Fitting a helical minibinder to a retrotransposon beta-barrel domain

The edge of a beta-barrel poses a mixed chemical problem: a binder must cover exposed hydrocarbon without stranding the polar backbone and charged side chains beside it. The target here is a Phytophthora protein containing a beta-barrel domain of the type found in the retrovirus-related Pol polyprotein of transposon TNT 1-94. All structures and binding changes described come from computer prediction, and none from laboratory measurement.

Target sequence: MNVKAGNEFVFSATSSAQVHATTWLLDSGASCHMTDELADFVEYQELKSPISITVANGQQLPAKGRGSVRFALQSGQVIKLTDVLHVPQLDRKLVSVPALTARGVLVQFERDRATLIMAGETVGVIFRSGKLFAWSVKQLEHAQVAQVTGNSK

Starting binder, 81 residues: QDVEDLSPEEKKKFFQENRKIIIEEARKLVKKFKDKLSDKEFEGFEELYLIQLEIIAEYYNIKDLEKYKEEFRELYKELLQ

Structure prediction before any mutation:
């Protein structure tokens, strides 16, 4: 299970591409990233046969596909999560902490926030909601991702 | 561990500490990308910061959320000048 993270800035000079905030939960018990929404993926492949995913309450849900999702972070950096499972019946979107750390993302948990650190740089600050850490991100839909490029107006 | 064990004064203190982090992240973004992003792109990031503010305010049961949101919008507008 892998997270691909990059030091990329995505810009949209008044394009019609839709980007809006969504909320994903950090999950230290999930081995894979997951989303219920097919539209979240920038790359997607259906699984030949659905696989059964067991969620925290013991319920089993089918994963129908997998792919990649792109986030624009508060720092302006863009990261790409890979091997994200499409689980239509899931009522949440999950970012797997084990998958992040396996790719070298440091996750520092504190009382009321988690900080994501990549290559010595803070790339995200995630605030606590109840007992969970809720990551509000801008999801990029079908946008081309470029290296850090200024867009002067 | 349990936010319900915190006094109202402690809750407000911790909320303000996190609010300052949100503001500082916004300052860094604007400084890095001023004149490089469209107004619409900056509005998108503003929405993100306001959601973060809402999350931490709800966690600490802060009553004046709309006041803090208005203050953030004013600060953000000033940063973009």
């Amino acid at each position: 299970m892998n997270v691909k993270a990059g030091n990329e800035f995505v810009f949209s000079a008044t394009s019609s591409a839709q980007v809006h905030a969504t909320t994903w939960l950090l999950d230290s018990g999930a081995s894979c990233h997951m989303t219920d929404e097919l539209a979240d993926f920038v790359e997607y492949q259906e699984l030949k046969s659905p696989i059964s995913i067991t969620v925290a309450n013991g319920q089993q849900l089918p994963a129908k596909g997998r792919g990649s999702v792109r986030f624009a972070l508060q720092s302006g950096q863009v990261i790409k999560l890979t091997d994200v499972l499409h689980v239509p019946q899931l009522d949440r979107k999950l970012v797997s902490v084990p998958a992040l750390t396996a790719r070298g993302v440091l996750v520092q948990f504190e009382r009321d926030r988690a900080t994501l650190i990549m290559a010595g740089e803070t790339v995200g600050v995630i605030f606590r909601s109840g007992k969970l850490f809720a990551w509000s991100v801008k999801q990029l839909e079908h946008a081309q991702v470029a290296q850090v490029t200024g867009n002067s107006k | 561990q349990d936010v319900e064990d915190l006094s109202p004064e402690e809750k407000k203190k911790f909320f303000q500490e996190n609010r300052k982090i949100i503001i500082e992240e916004a300052r860094k973004l604007v400084k890095k990308f001023k004149d490089k992003l469209s107004d619409k792109e900056f509005e998108g990031f503003e929405e993100l910061y306001l959601i973060q503010l809402e999350i931490i305010a709800e966690y600490y049961n802060i009553k004046d959320l709309e006041k803090y949101k208005e203050e953030f919008r004013e600060l953000y507008k000033e940063l973009l000048q």

The binder meets the target with two helices. Binder Asn18, Ile22, Gln52, Ile55 and Ile56 gather around target Phe127, on a strand. Binder Phe14, Ile21, Tyr59 and Tyr60 face the charged target stretch Arg111, Asp112 and Arg113, while binder Phe45, Leu48 and Tyr49 cover the region around target Gln74 and Gly76. Every mutation is made in the binder, and each variant is built on and compared with the running best, initially the starting design.

Asn18→Tyr, in the first helix, sends computed binding far down. The asparagine hydrogen-bonds to target Asp112 and Arg113 and touches Phe127, whereas the tyrosine variant has no reliable placement on the target. The ring is probably too bulky for the space among these residues.

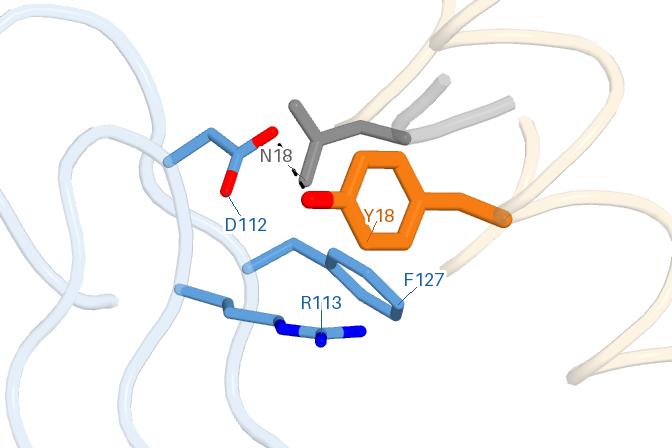
Asn18→Tyr beside target Asp112, Arg113 and Phe127, with the old side chain gray, the new one orange and the target's residues blue. Throughout, dashed lines are the polar contacts of just the one model drawn; the text counts only contacts that most of the models share.

With Glu25→Phe, also in the first helix, computed binding goes up. The glutamate has no lasting contact, but the ring lies against target Gln74, Ser75, Val123, Gly124 and Val125, and binder Phe45 now reaches target Ala72. Covering this uncharged surface apparently outweighs the loss of contacts with target Phe9 and Phe11 and of binder Gln52's hydrogen bond to the target Val125 backbone. Phe25 is carried forward.

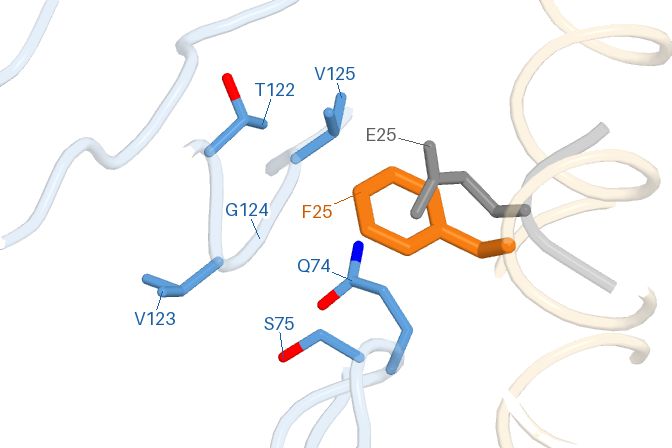
Glu25→Phe with target Gln74, Ser75 and Thr122 through Val125.

Phe45→Glu, in the second helix, comes out far behind in the prediction. The phenylalanine rests on target Ala72 and Gly76, and with glutamate the binder finds no dependable position. Such small residues offer a ring a close approach, but presumably give a carboxylate nothing in return for the water it would shed.

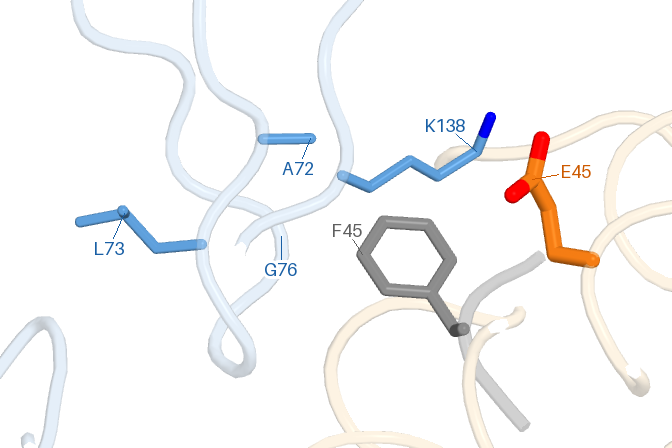
Phe45→Glu on the earlier pose, with target Ala72, Leu73, Gly76 and Lys138.

Asn18→Ser lowers computed binding. Serine keeps the hydrogen bond to target Asp112 and the contact with Phe127 but loses Arg113, and the return of binder Gln52's bond to the target Val125 backbone does not compensate. Taken with the tyrosine result, this suggests a site for a medium-sized side chain.

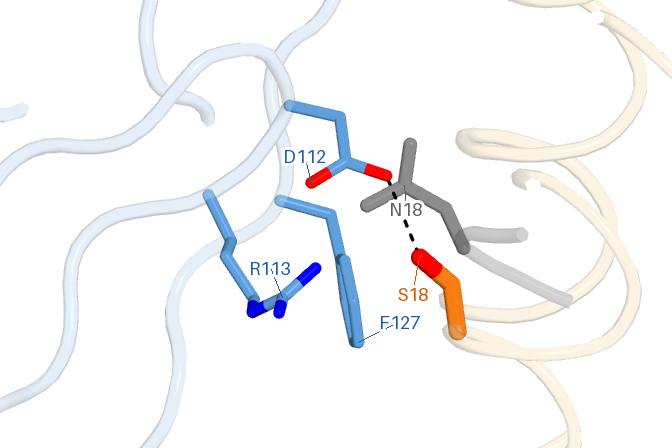
Asn18→Ser with target Asp112, Arg113 and Phe127.

Phe45→Tyr, Leu48→Lys and Glu58→Phe together drive computed binding sharply down, and the complex is no longer modelled reliably. The variant adds a hydroxyl to the ring over target Ala72 and Gly76, and a charge where leucine meets target Gln74 and Val137; Glu58 has no regular contact to lose. Either polar addition could be costly, but the effects cannot be separated.

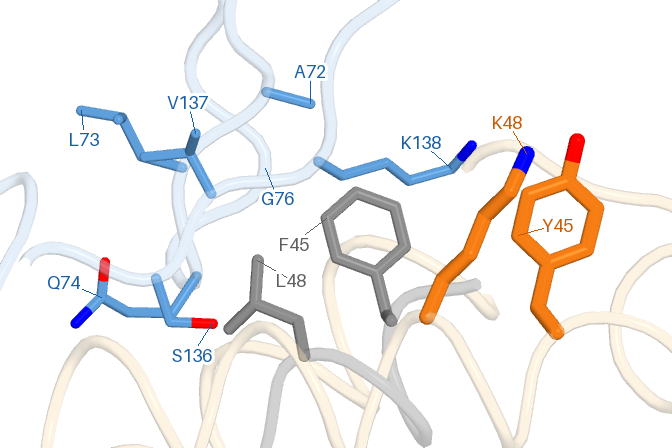
Leu48→Lys and Phe45→Tyr on the earlier pose, with target Ala72, Gln74, Gly76 and Val137.

Ile21→Met, in the first helix, comes out behind in the prediction. Methionine retains isoleucine's contact with target Arg113 and adds Val125, so the contacts do not explain the decline. Ordering a more flexible side chain may cost more than the extra reach provides.

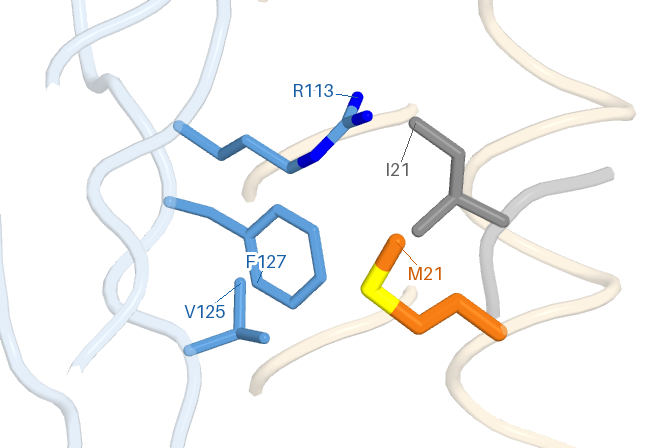
Ile21→Met with target Arg113, Val125 and Phe127.

Computed binding rises with Gln52→Asp, in the second helix. The glutamine in the running best only leans on target Phe127; aspartate keeps that contact and gains a hydrogen bond to target Gln74 as the binder shifts position. A short, charged acceptor seems well matched to this partner, though the shift may also contribute. Asp52 joins Phe25 in the running best.

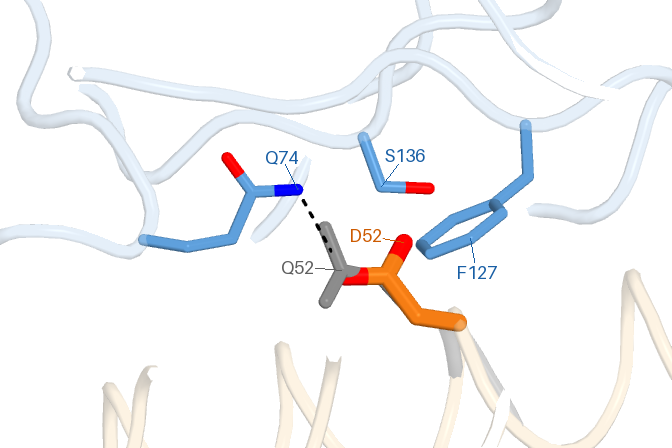
Gln52→Asp, with the old binder overlaid on the new pose, beside target Gln74, Phe127 and Ser136.

The combination of Glu47→Phe, Leu48→Met and Glu58→Leu falls far behind in the prediction and yields no trustworthy arrangement. Glu47 only grazes target Thr14 and Ser15, and Glu58 has no persistent partner, while Leu48 nestles among target Gln74, Ser136, Val137 and Lys138. That makes the leucine a natural suspect, although trading surface charges for nonpolar groups could also matter.

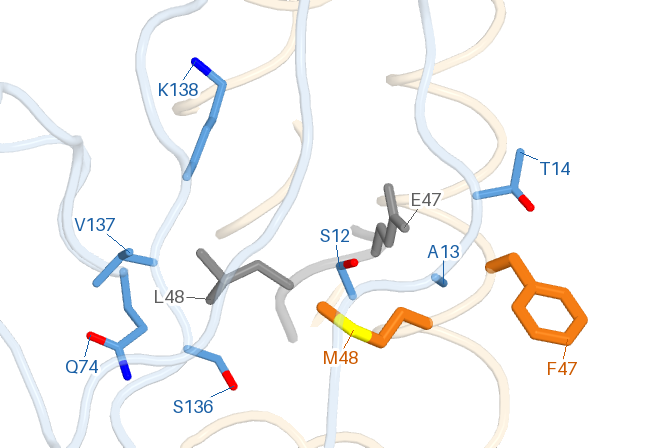
Leu48→Met and Glu47→Phe on the earlier pose, with target Thr14, Gln74 and Ser136 through Lys138.

Under Phe45→Gly, computed binding drops steeply. The ring that covers target Ala72, Gly76 and now Lys138 is gone, and the binder's placement becomes uncertain. Glycine can also loosen a helix, but since glutamate fares similarly, the simplest inference is that the site needs a large nonpolar group.

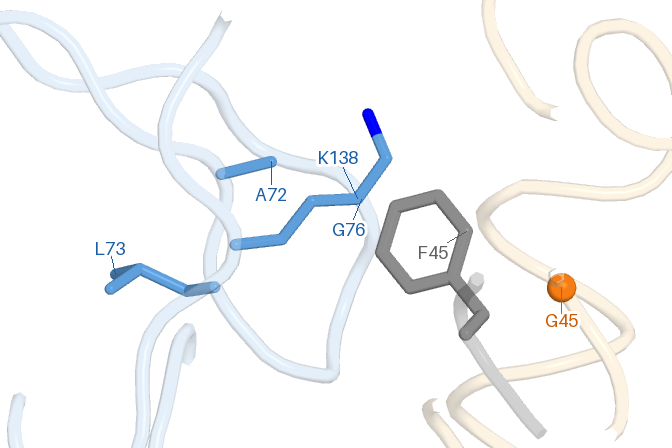
Phe45→Gly on the earlier pose, with target Ala72, Leu73, Gly76 and Lys138.

Ile55→Asp, in the second helix, comes out far behind in the prediction. Isoleucine lies against target Phe127 and Ser129, and the aspartate variant has no well-defined binding mode. A carboxylate probably fares badly here because it replaces nonpolar cover on the ring, perhaps without a partner such as the one Asp52 finds a turn away.

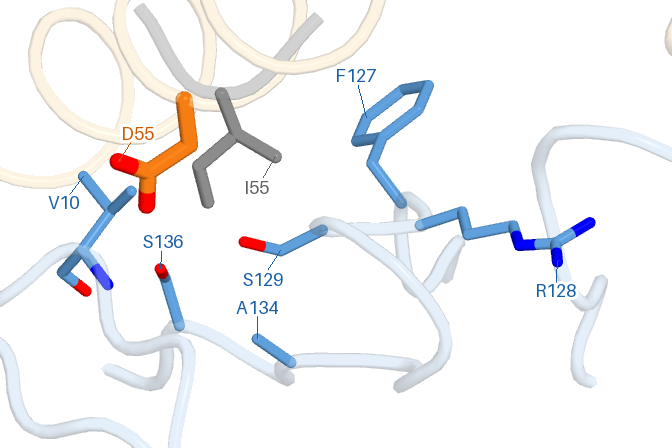
Ile55→Asp on the earlier pose, with target Phe127, Arg128 and Ser129.

Asn18→Asp leaves computed binding about level. The aspartate still touches target Phe127 and forms a salt bridge with Arg113, but it also sits close to the like charge of Asp112. Attraction and repulsion plausibly cancel in a side chain of nearly unchanged size, and the running best keeps Asn18.

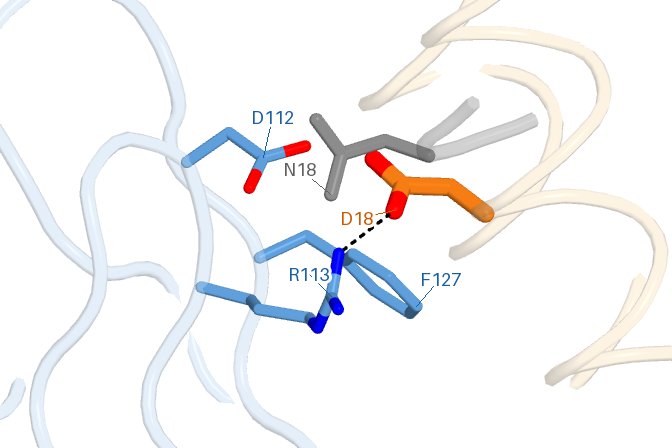
Asn18→Asp with target Asp112, Arg113 and Phe127.

For Leu29→Arg, in the first helix, computed binding goes down by a large margin. Leucine merely brushes target Gln74, Ser75 and Gly76; arginine hydrogen-bonds to the target Leu73 backbone and touches Gly76, and the binder moves. The new bond may come at the price of fitting a long, charged group beside the surface that binder Phe25 and Phe45 cover.

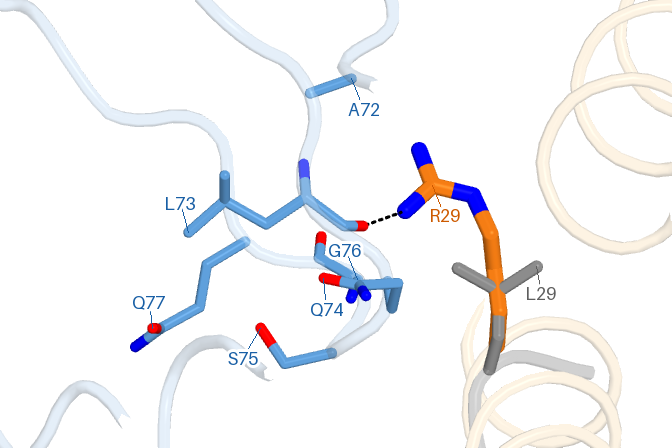
Leu29→Arg with target Ala72 through Gln77.

Glu41→Phe, Glu47→Leu and Tyr49→His, all in the second helix, put the variant far behind in the prediction. Phe41 only skims target Lys138, Leu140 and Gln144, Leu47 makes no sustained contact, and His49 loses the tyrosine's contact with target Gln74, including a hydrogen bond to its backbone. The binder shifts, parting its Phe14 from target Arg111, Phe45 from Gly76 and Leu48 from Gln74. Losing Tyr49 is a plausible cause, though it is not tested alone.

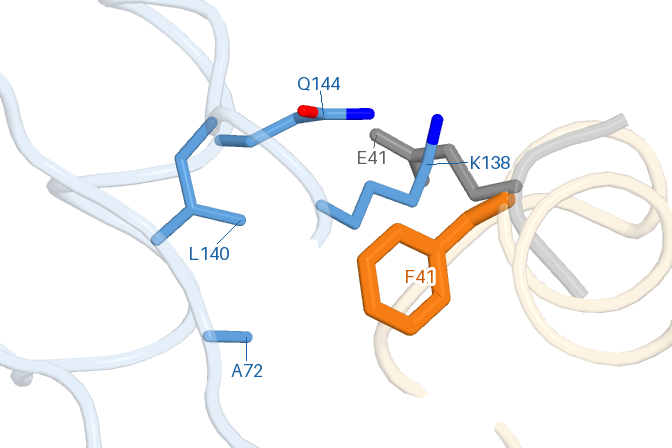
Glu41→Phe, with the old binder overlaid on the new pose, beside target Ala72, Lys138, Leu140 and Gln144.

With Glu41→Asp, Asp52→Asn and Glu54→Met, computed binding falls heavily, and no credible complex emerges. Glu41 has only a glancing contact with target Lys138 and Glu54 has no stable one, which draws attention to Asp52 and its bond to target Gln74. Yet earlier designs are modelled in place with neutral glutamine at this position, so the missing charge is an incomplete explanation.

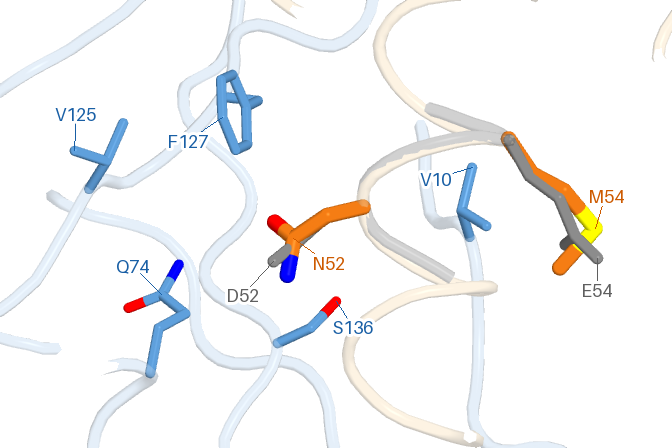
Asp52→Asn and Glu54→Met on the earlier pose, with target Gln74, Val125, Phe127 and Ser136.

Asn18→Leu, Ile22→Val and Lys40→Glu together come out ahead in the prediction. Leucine gives up asparagine's hydrogen bonds but fits against target Asp112, Arg113 and Phe127. Val22 preserves the contact with Phe127, position 40 stays clear of the target, and binder Ile21 gains target Val125. Leucine fits the idea that size matters more than polarity at position 18, but no single mutation can be credited. All three enter the running best.

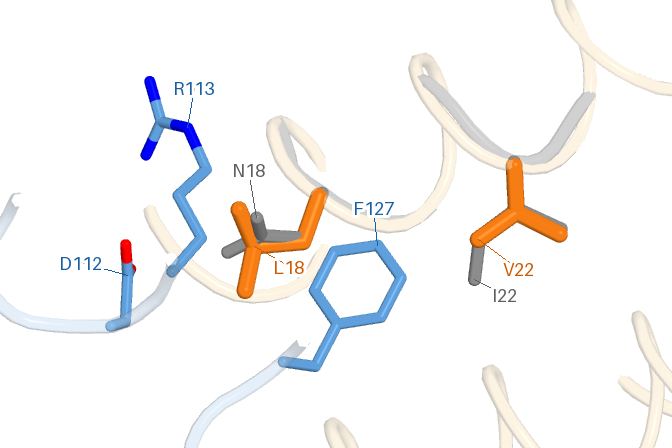
Asn18→Leu and Ile22→Val, with the old binder overlaid on the new pose, beside target Asp112, Arg113 and Phe127.

Tyr60→Ala, in the second helix, brings computed binding down. Tyrosine both touches and hydrogen-bonds to target Asp112, which alanine does not reach. Binder Glu17 now approaches that like charge, while binder Phe14 loses target Arg111 and Leu48 loses Ser136. The tyrosine appears both to satisfy the aspartate and to steady the wider interface.

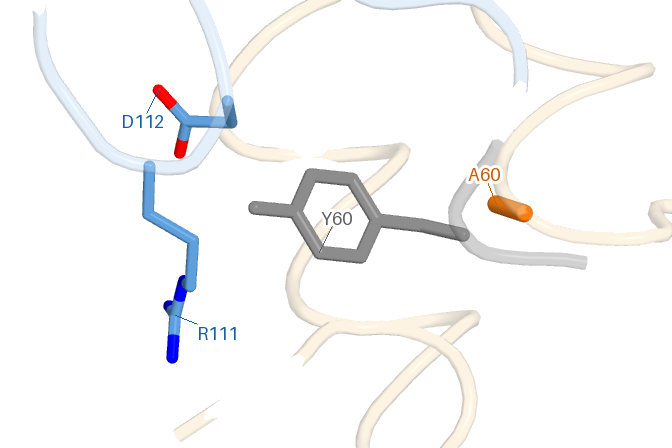
Tyr60→Ala with target Arg111 and Asp112.

The best design overall carries Asn18→Leu, Ile22→Val, Glu25→Phe, Lys40→Glu and Gln52→Asp. It comes out far ahead of the starting design in the prediction, and its interface is modelled with confidence.

Final binder: QDVEDLSPEEKKKFFQELRKIVIEFARKLVKKFKDKLSDEEFEGFEELYLIDLEIIAEYYNIKDLEKYKEEFRELYKELLQ

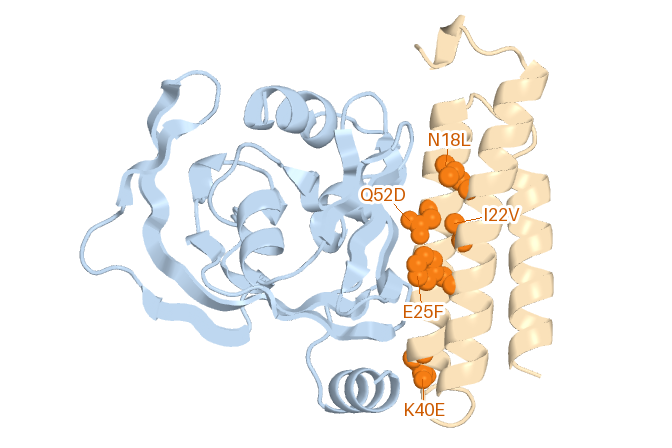
The whole final complex, with the target pale blue, the binder pale orange and the side chains that differ from the start as orange spheres.

The predictions favor a binder that surrounds target Phe127 with aliphatic side chains at positions 18, 22, 55 and 56, with Ile21 nearby against target Arg113 and Val125. They favor aromatic rings over the target's small, uncharged residues: Phe25 across Ser75 and Val123 through Val125, and Phe45 on Ala72 and Gly76. Polar groups are best placed where they have a definite partner, as with binder Asp52 at target Gln74 and Tyr60 at target Asp112. Binder Leu48 and Tyr49 also lie against target Gln74 and seem worth keeping, though they are changed only in combinations.

The predictions disfavor glutamate or glycine at binder position 45, aspartate at 55, arginine at 29, methionine at 21 and alanine at 60. Position 18 appears to need an intermediate size, with serine too small and tyrosine too large. On this surface, an added hydrogen bond or salt bridge is expected to help only if the surrounding fit and charges accommodate it.